# Substitutions in a minibinder against an Acinetobacter CDI immunity protein

The target was a CDI immunity protein domain-containing protein from Acinetobacter.

Target sequence: MMQYMIEWLRNNRNDILQKYPEADPELSFFMDYFVTCTGGYTFIDILKNAIRSEGYSLQETSTYLLMNSVVDEGHVVDSAEFYFYDELDGKVPFEVFASVLELIALAYAEYNPEDNGQIIDLIPRLKRVFGI

Starting minibinder sequence: MSRFSPAELRRRLERVRERARNYPIVIEDRVDYDRRRGMSPEEIRRRTEMFIEYLLENARRELFGDPDQ

Structure prediction before any mutation:
């Protein structure tokens, strides 16, 4: 599972970036996620967080923020913000974030058939929240 | 400081070995991303060292678990 998603991300990165050039930090985040995921948040949990417009953090290394993430006063999150530690790597428009997350989710469902039903049910909700 | 049975430690070691096969790929991906953004070689090296330390700590936690309290 982990190996297939890393290979998929590597093999599809250029095609995704041709359509969604802003998505580069998102693809790097999911490379980091799939190489280190060992019983923490599942990919399903990530989708549920995105539906609530909540971000996710790989412990203390890679983090992204969405509109409803808890942030300091005066900080408005109007794009998906991707951080490596405390350094902003880039911002991804929310519709691009969700479109690319859908592509990743469909690939994940293909490699994880036991999760396919849940993922297929969550995708329409994700698209509604992000207007795609 | 292993607290696992020999069988459990073997399973954890195999998971770490499989995960570590991907470390070069993911490290290269991050380096390429930083380079595409025009980051200096010195900044890339610093960030890459931080990421490698994270990967090694992640592997240590898998093999030895969290420290006892």
């Amino acid at each position: 599972m982990m190996q297939y998603m890393i290979e998929w991300l590597r093999n599809n990165r250029n095609d995704i970036l041709q359509k969604y050039p802003e998505a580069d930090p998102e693809l790097s985040f999911f490379m980091d996620y799939f190489v280190t995921c060992t019983g923490g948040y599942t990919f399903i949990d990530i989708l549920k967080n995105a539906i609530r417009s909540e971000g996710y953090s790989l412990q203390e290394t890679s983090t992204y923020l969405l509109m409803n993430s808890v942030v300091d006063e005066g900080h408005v999150v109007d794009s998906a913000e991707f951080y490596f530690y405390d350094e902003l790597d880039g911002k991804v428009p929310f519709e691009v974030f969700a479109s690319v997350l859908e592509l990743i989710a469909l690939a994940y469902a293909e490699y994880n058939p036991e999760d396919n039903g849940q993922i297929i049910d969550l995708i329409p909700r994700l698209k509604r929240v992000f207007g795609i | 400081m292993s607290r696992f049975s020999p069988a459990e430690l073997r399973r954890r070691l195999e998971r770490v070995r499989e995960r570590a096969r991907n470390y070069p790929i993911v490290i290269e991906d991050r380096v390429d991303y930083d380079r595409r953004r025009g980051m200096s070689p010195e900044e890339i090296r610093r960030r890459t060292e931080m990421f490698i330390e994270y990967l090694l700590e992640n592997a240590r936690r898998e093999l030895f678990g969290d420290p006892d309290q």

All structures and effects on binding were obtained by computation, and none was measured experimentally.

## Around target T36 and the outer polar contacts

In round 1, the binder carrying N58→H was predicted to bind like the starting design, which remained the baseline. On binder helix 2, N58 had rested against target T36. Histidine kept that contact and added hydrogen bonds to the T36 backbone and to target T38, but these brought no evident benefit.

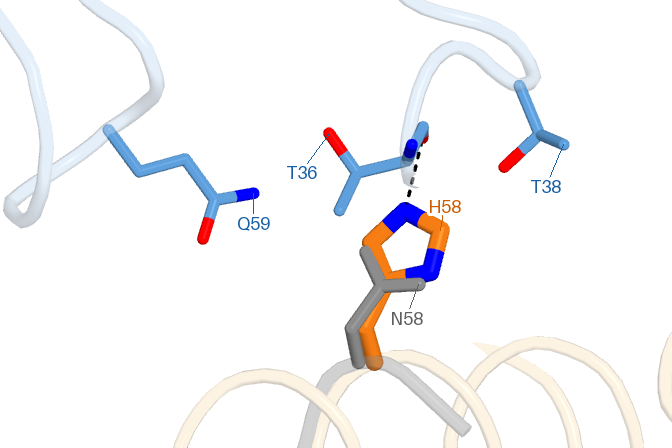
Binder N58→H, with the old side chain in gray, the new one in orange and target T36, T38 and Q59 in blue. The close-ups each come from a single predicted structure, whose polar contacts are dashed; the text counts only contacts that most of the models share.

The verdict on R19→L/M50→Y/R61→N in round 2 was essentially unchanged predicted binding. On helix 1, R19 had lain against target M2, V35 and T38, whereas leucine only grazed V35 and T36. On helix 2, Y50 covered target F84 as well as Y85, while N61 lost the arginine's hydrogen bond to target Q59. Gains and losses may have cancelled, and the set was not retained.

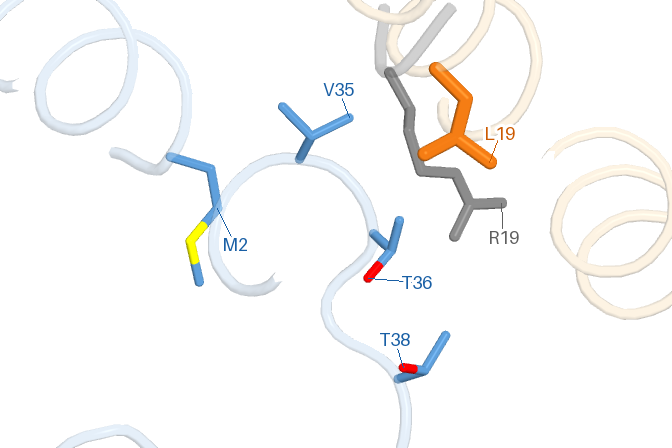
Binder R19→L beside target M2, V35, T36 and T38.

The computed effect of N22→T/R36→Q/R37→N on binding in round 3 was negative. T22 stayed against target I6 but lacked the hydrogen bond to target Q3. Farther along helix 1, Q36 gave up the salt bridge to target D24, and N37 lost both the salt bridge and the backbone hydrogen bond to target D89. Removing positive charge opposite these acidic residues was a plausible cause, although no substitution was tested alone.

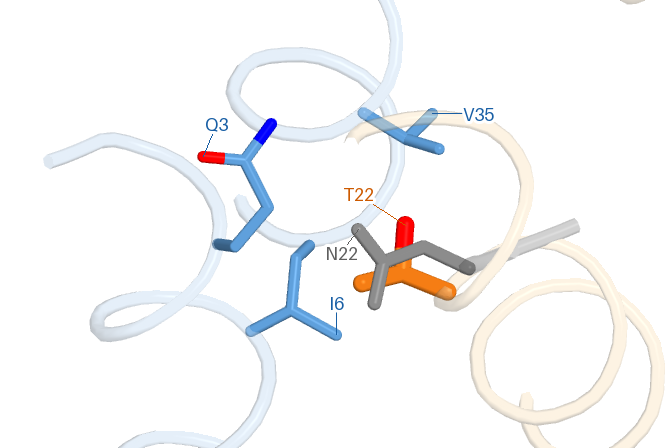
Binder N22→T beside target Q3, I6 and V35.

Carrying E62→S in round 4, the binder was expected to bind much like the baseline, which was kept. The helix 2 glutamate had only brushed target T38, and serine made no lasting contact, suggesting that this position contributed little.

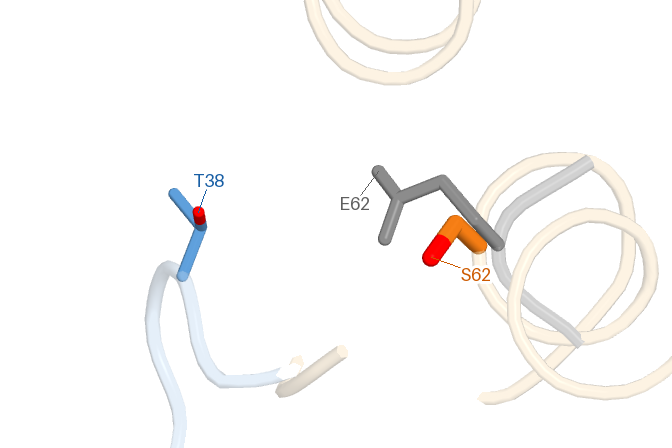
Binder E62→S near target T38.

## The surface around target R13, D24 and D89

Round 5 tested Y33→L/R36→Q/R47→K, and the verdict was little change in predicted binding. Leucine preserved the helix 1 tyrosine's packing against target D24 and D89, though not its contact with P25 or its hydrogen bond to the D89 backbone. Q36 again lost the pairing with target D24, and K47 on helix 2 paired with target E87 but no longer with D89. These losses appeared tolerable, but the set was not adopted.

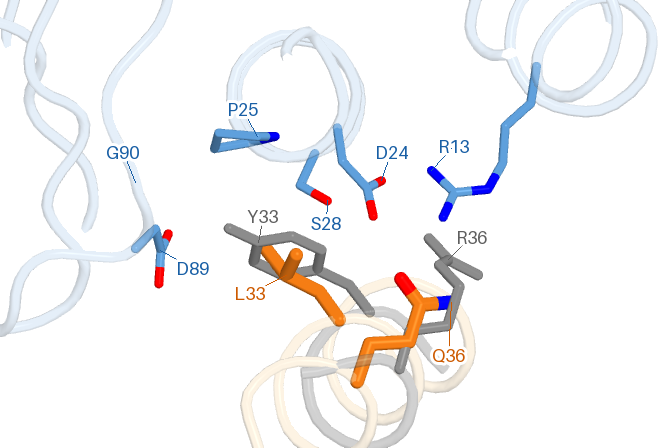
Binder Y33→L/R36→Q among target R13, D24, P25, S28 and D89.

In round 6, the modelled effect of D29→P/R36→L/R61→K on binding was strongly negative. In the baseline, binder D29 and R36 formed salt bridges with target R13 and D24, respectively, and binder R61 hydrogen-bonded to target Q59. The variant could not be placed reliably on the target, so its contacts were unknown. Proline lacks a backbone amide hydrogen and may have distorted helix 1 in addition to removing a charge.

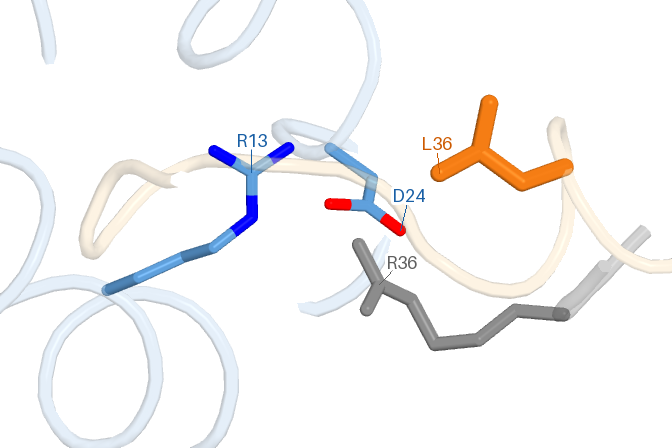
Binder R36→L, overlaid on the baseline pose, near target R13 and D24.

With Y33→A/R36→N/F51→W in round 7, the binder was predicted to bind worse than the baseline. Alanine scarcely reached the surface that tyrosine had covered, and N36 lost contact with target D24. W51 on helix 2 met target D32 and F84, as phenylalanine had. Since round 5 had tolerated losing the D24 salt bridge, the missing bulk at position 33 or the larger ring at 51 seemed the likelier cause.

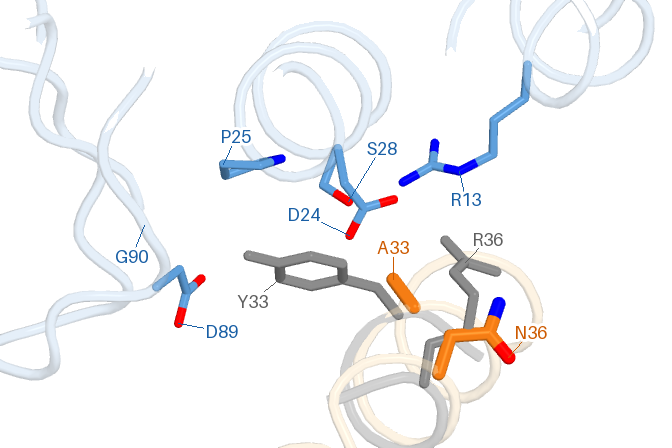
Binder Y33→A/R36→N among target R13, D24, P25, S28 and D89.

The verdict on Y33→F in round 8 was improved predicted binding, and this variant became the baseline. Without the hydroxyl, the hydrogen bond to the target D89 backbone disappeared, but the ring still lay against target D24, P25 and D89 and now also met S28. Binder M50 gained contact with target F84. This isolated change suggested that the fit of the ring mattered more here than its hydrogen bond, perhaps because a hydroxyl is costly to withdraw from water.

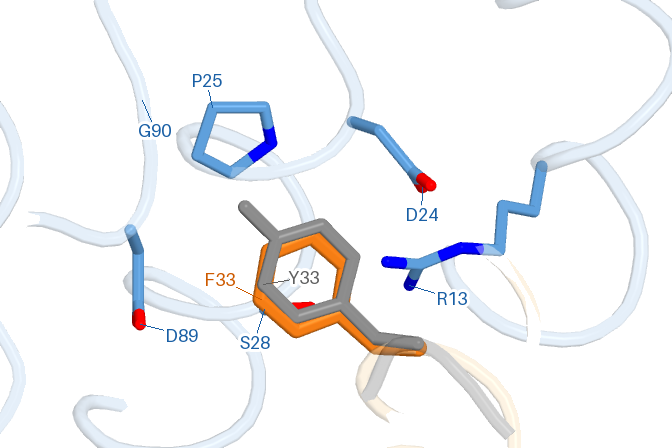
Binder Y33→F among target R13, D24, P25, S28 and D89.

The predicted effect of R19→F/V26→L/F33→N in round 9 was a large loss of binding. N33 replaced the ring's packing with hydrogen bonds to target R13 and S28. Elsewhere on helix 1, L26 exchanged target I6 for D32, and F19 met target T38 instead of M2 and V35. Binder R30 also lost its salt bridge to target D89. The new polar contacts apparently did not compensate, though the loss could not be assigned to one substitution.

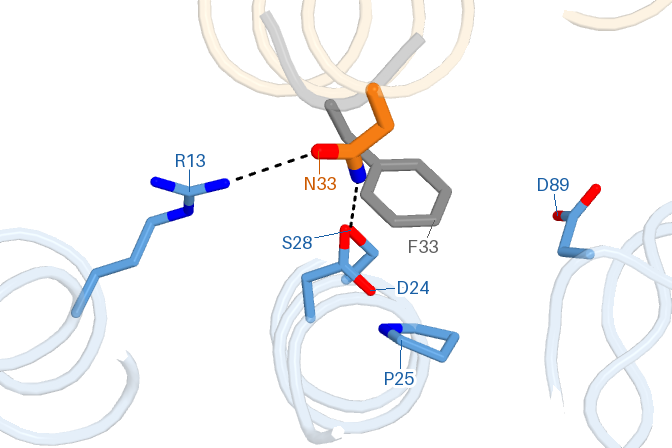
Binder F33→N among target R13, D24, P25, S28 and D89.

## Target F84 to D89 and the helix 1 contacts

Carrying M50→Q in round 10, the binder was modelled as binding about as well as the baseline, and methionine was kept. Glutamine lay against target F84 and Y85 just as methionine had. A flexible side chain of similar length seemed sufficient beside these rings, even with a polar tip.

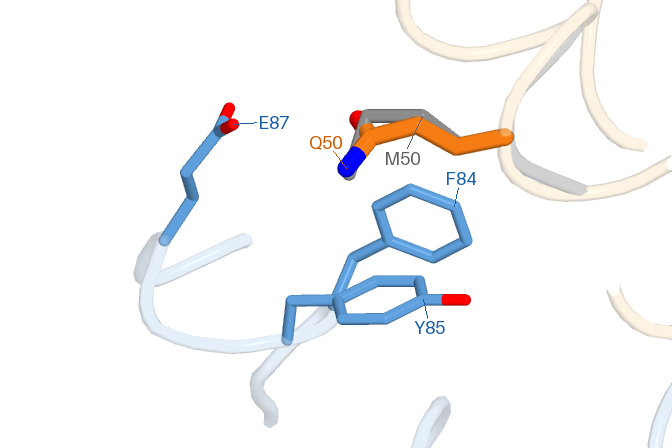
Binder M50→Q beside target F84, Y85 and E87.

For D29→N/R37→I/R47→P in round 11, the verdict was greatly reduced predicted binding. The original side chains had all formed salt bridges, D29 with target R13, R37 with target D89, and R47 with target E87 and D89. No dependable arrangement of the complex emerged. The loss of these charges, a proline within helix 2, or both could have been responsible.

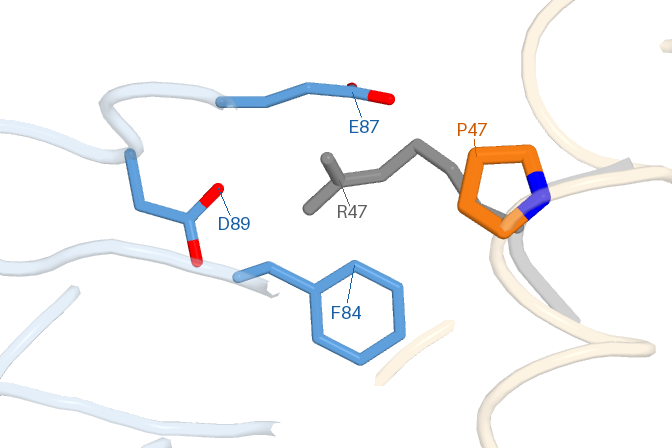
Binder R47→P, overlaid on the baseline pose, near target F84, E87 and D89.

In round 12, the computed effect of R19→E/D29→Q/R47→K on binding was strongly negative. E19 touched target C37 in place of M2 and V35. Q29 reduced the salt bridge with target R13 to a hydrogen bond and left target M31, while K47 kept target F84 and D89 but released E87. Because lysine at 47 had been tolerated in round 5, suspicion fell more on neutralizing position 29 or reversing the charge at 19.

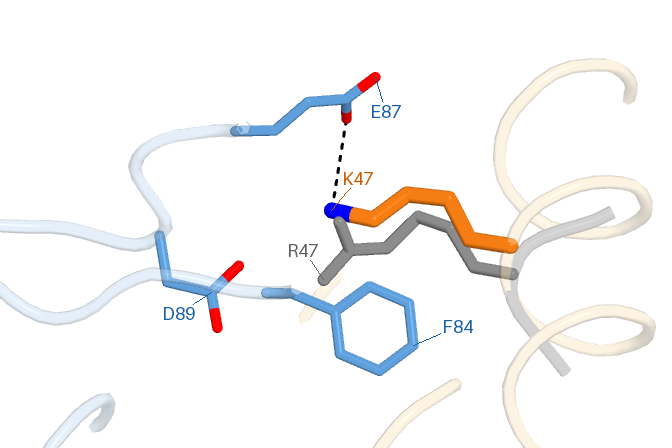
Binder R47→K beside target F84, E87 and D89.

The binder carrying N22→L in round 13 was predicted to bind like the baseline, so asparagine stayed. Packing at this helix 1 position moved from target I6 to Q3, and the more hydrophobic side chain offered no apparent advantage.

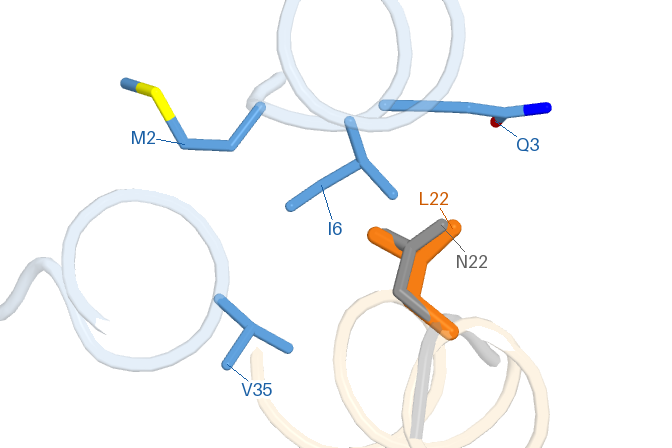
Binder N22→L beside target M2, Q3, I6 and V35.

## Helix 2 and the target surface around V35 and Q59

The verdict on E43→V/Y54→F/N58→Q in round 14 was about the same predicted binding, and the baseline stood. V43 removed a negative charge close to target E87. F54 lost the tyrosine's hydrogen bond to target T36 but touched Q59 in addition to T36 and T61, and Q58 remained against T36. Elsewhere, binder R37 lost its salt bridge to target D89, which may have offset any relief of repulsion.

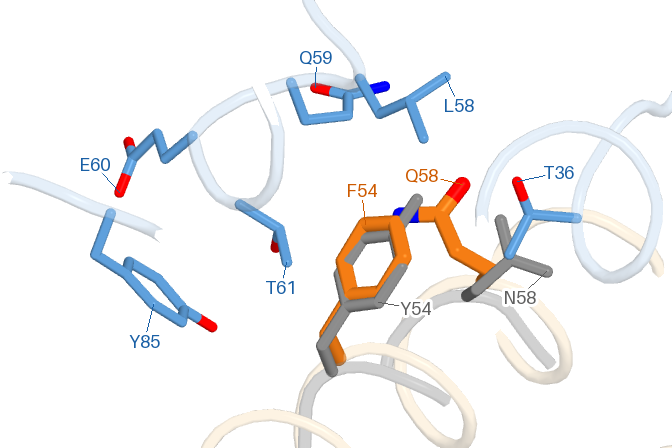
Binder Y54→F/N58→Q among target T36, L58, Q59 and T61.

The effect of R47→Y/L55→Q/R61→Y in round 15 was a steep fall in predicted binding. Y47 lay against target F84 and Y85 but could not replace the arginine's salt bridges to E87 and D89, and binder R46 also lost its pairing with target E87. Q55 gained a hydrogen bond to target T36, which leucine had only skimmed, while Y61 lost the arginine's hold on target Q59. Weaker charge pairing at the acidic patch was a reasonable, though unisolated, explanation.

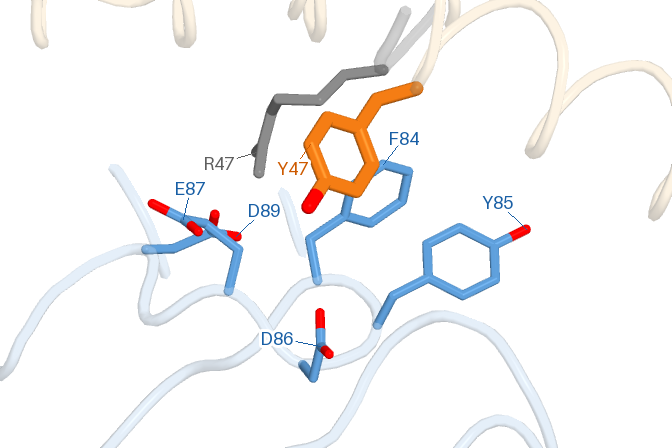
Binder R47→Y beside target F84, Y85, E87 and D89.

Carrying R19→K/Y54→F/P67→D in round 16, the binder was predicted to bind better than the baseline, and all three substitutions were carried forward. K19 left target M2 and V35 to rest against T36 and hydrogen-bond to its backbone. F54 gave up the hydroxyl bond to target T36 but spread onto target D32, L58 and Q59, with its own backbone bonding to Q59. Binder N58 gained hydrogen bonds to target T36 and Q59 as binder R61 lost its bond to Q59. Loop position 67 had no stable contact before or after. Y54→F had brought no net gain with different partners in round 14, so the improvement could be credited only to the set.

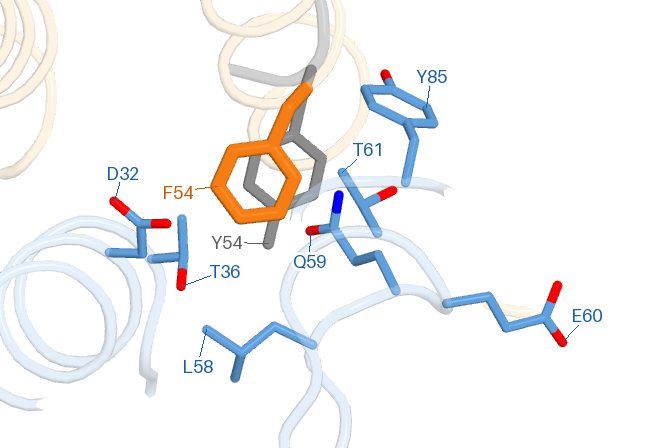
Binder Y54→F among target D32, T36, L58, Q59 and T61.

In round 17, the verdict on D68→G was no appreciable change in predicted binding, and aspartate was retained. Neither residue at this loop position engaged the target consistently, which probably explained the indifference to charge and flexibility.

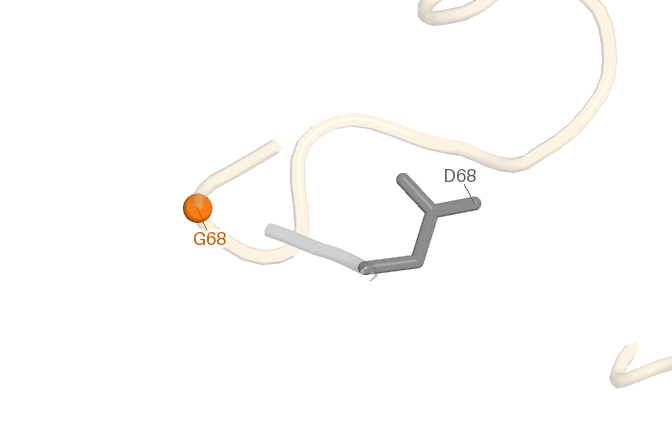
Binder D68→G, with the old binder overlaid on the new pose and no target residue near enough to be drawn.

The modelled effect of V26→R on binding in round 18 was strongly negative. On helix 1, valine had nestled against the hydrophobic target residues I6, M31 and V35. Arginine lost that packing and brought its charge close to target R10. The binder shifted, with its D29 pairing with target R10 instead of R13 and its K19 losing the hydrogen bond to target T36. A long, charged side chain appeared incompatible with this nonpolar site.

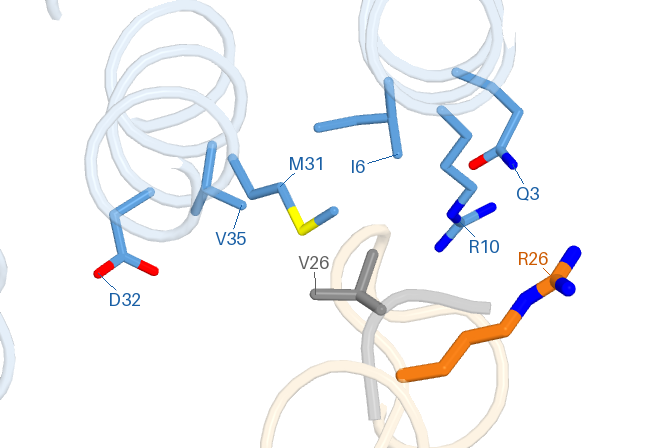
Binder V26→R among target I6, R10, M31 and V35.

## The interface as a whole

The best design by predicted binding was that of round 16, which differed from the start by R19→K/Y33→F/Y54→F/P67→D.

Final minibinder sequence: MSRFSPAELRRRLERVREKARNYPIVIEDRVDFDRRRGMSPEEIRRRTEMFIEFLLENARRELFGDDDQ

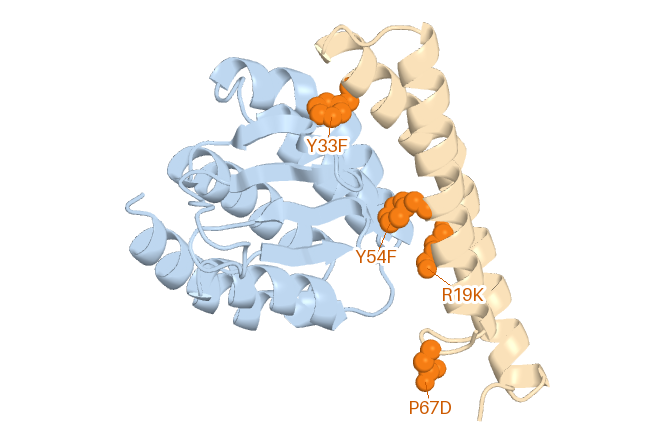
The whole final complex, with the target in pale blue, the binder in pale orange and side chains that differ from the start as orange spheres.

The predictions favored a binder that combined nonpolar packing with complementary charges. On helix 1, this meant a compact hydrophobic residue at 26 against target I6, M31 and V35, and phenylalanine at 33 against target D24, P25, S28 and D89. Y33→F was the only substitution to improve predicted binding on its own. Around target T36 and Q59, the favored arrangement was binder K19 and F54 with N58 retained, although those substitutions came together with D67.

The favored charges were aspartate at binder position 29 opposite target R13, and arginines at 30, 37, 46 and 47 opposite the acidic patch of target D32, E87 and D89. Every variant that replaced D29 or R37, or removed the positive charge at 47, fared worse, though always alongside other substitutions. Binder R30 and R46, like Y23 against target V35, were never varied, so their roles rested on modelled contacts alone. Binder positions 22, 50, 58, 62 and 68 each tolerated the single substitution tried.

The predictions argued against arginine at 26 and, less directly, against small or polar residues at 33, prolines within either helix, and neutralizing positions 29, 37 or 47. They gave no support to trading established packing or salt bridges simply for extra hydrogen bonds.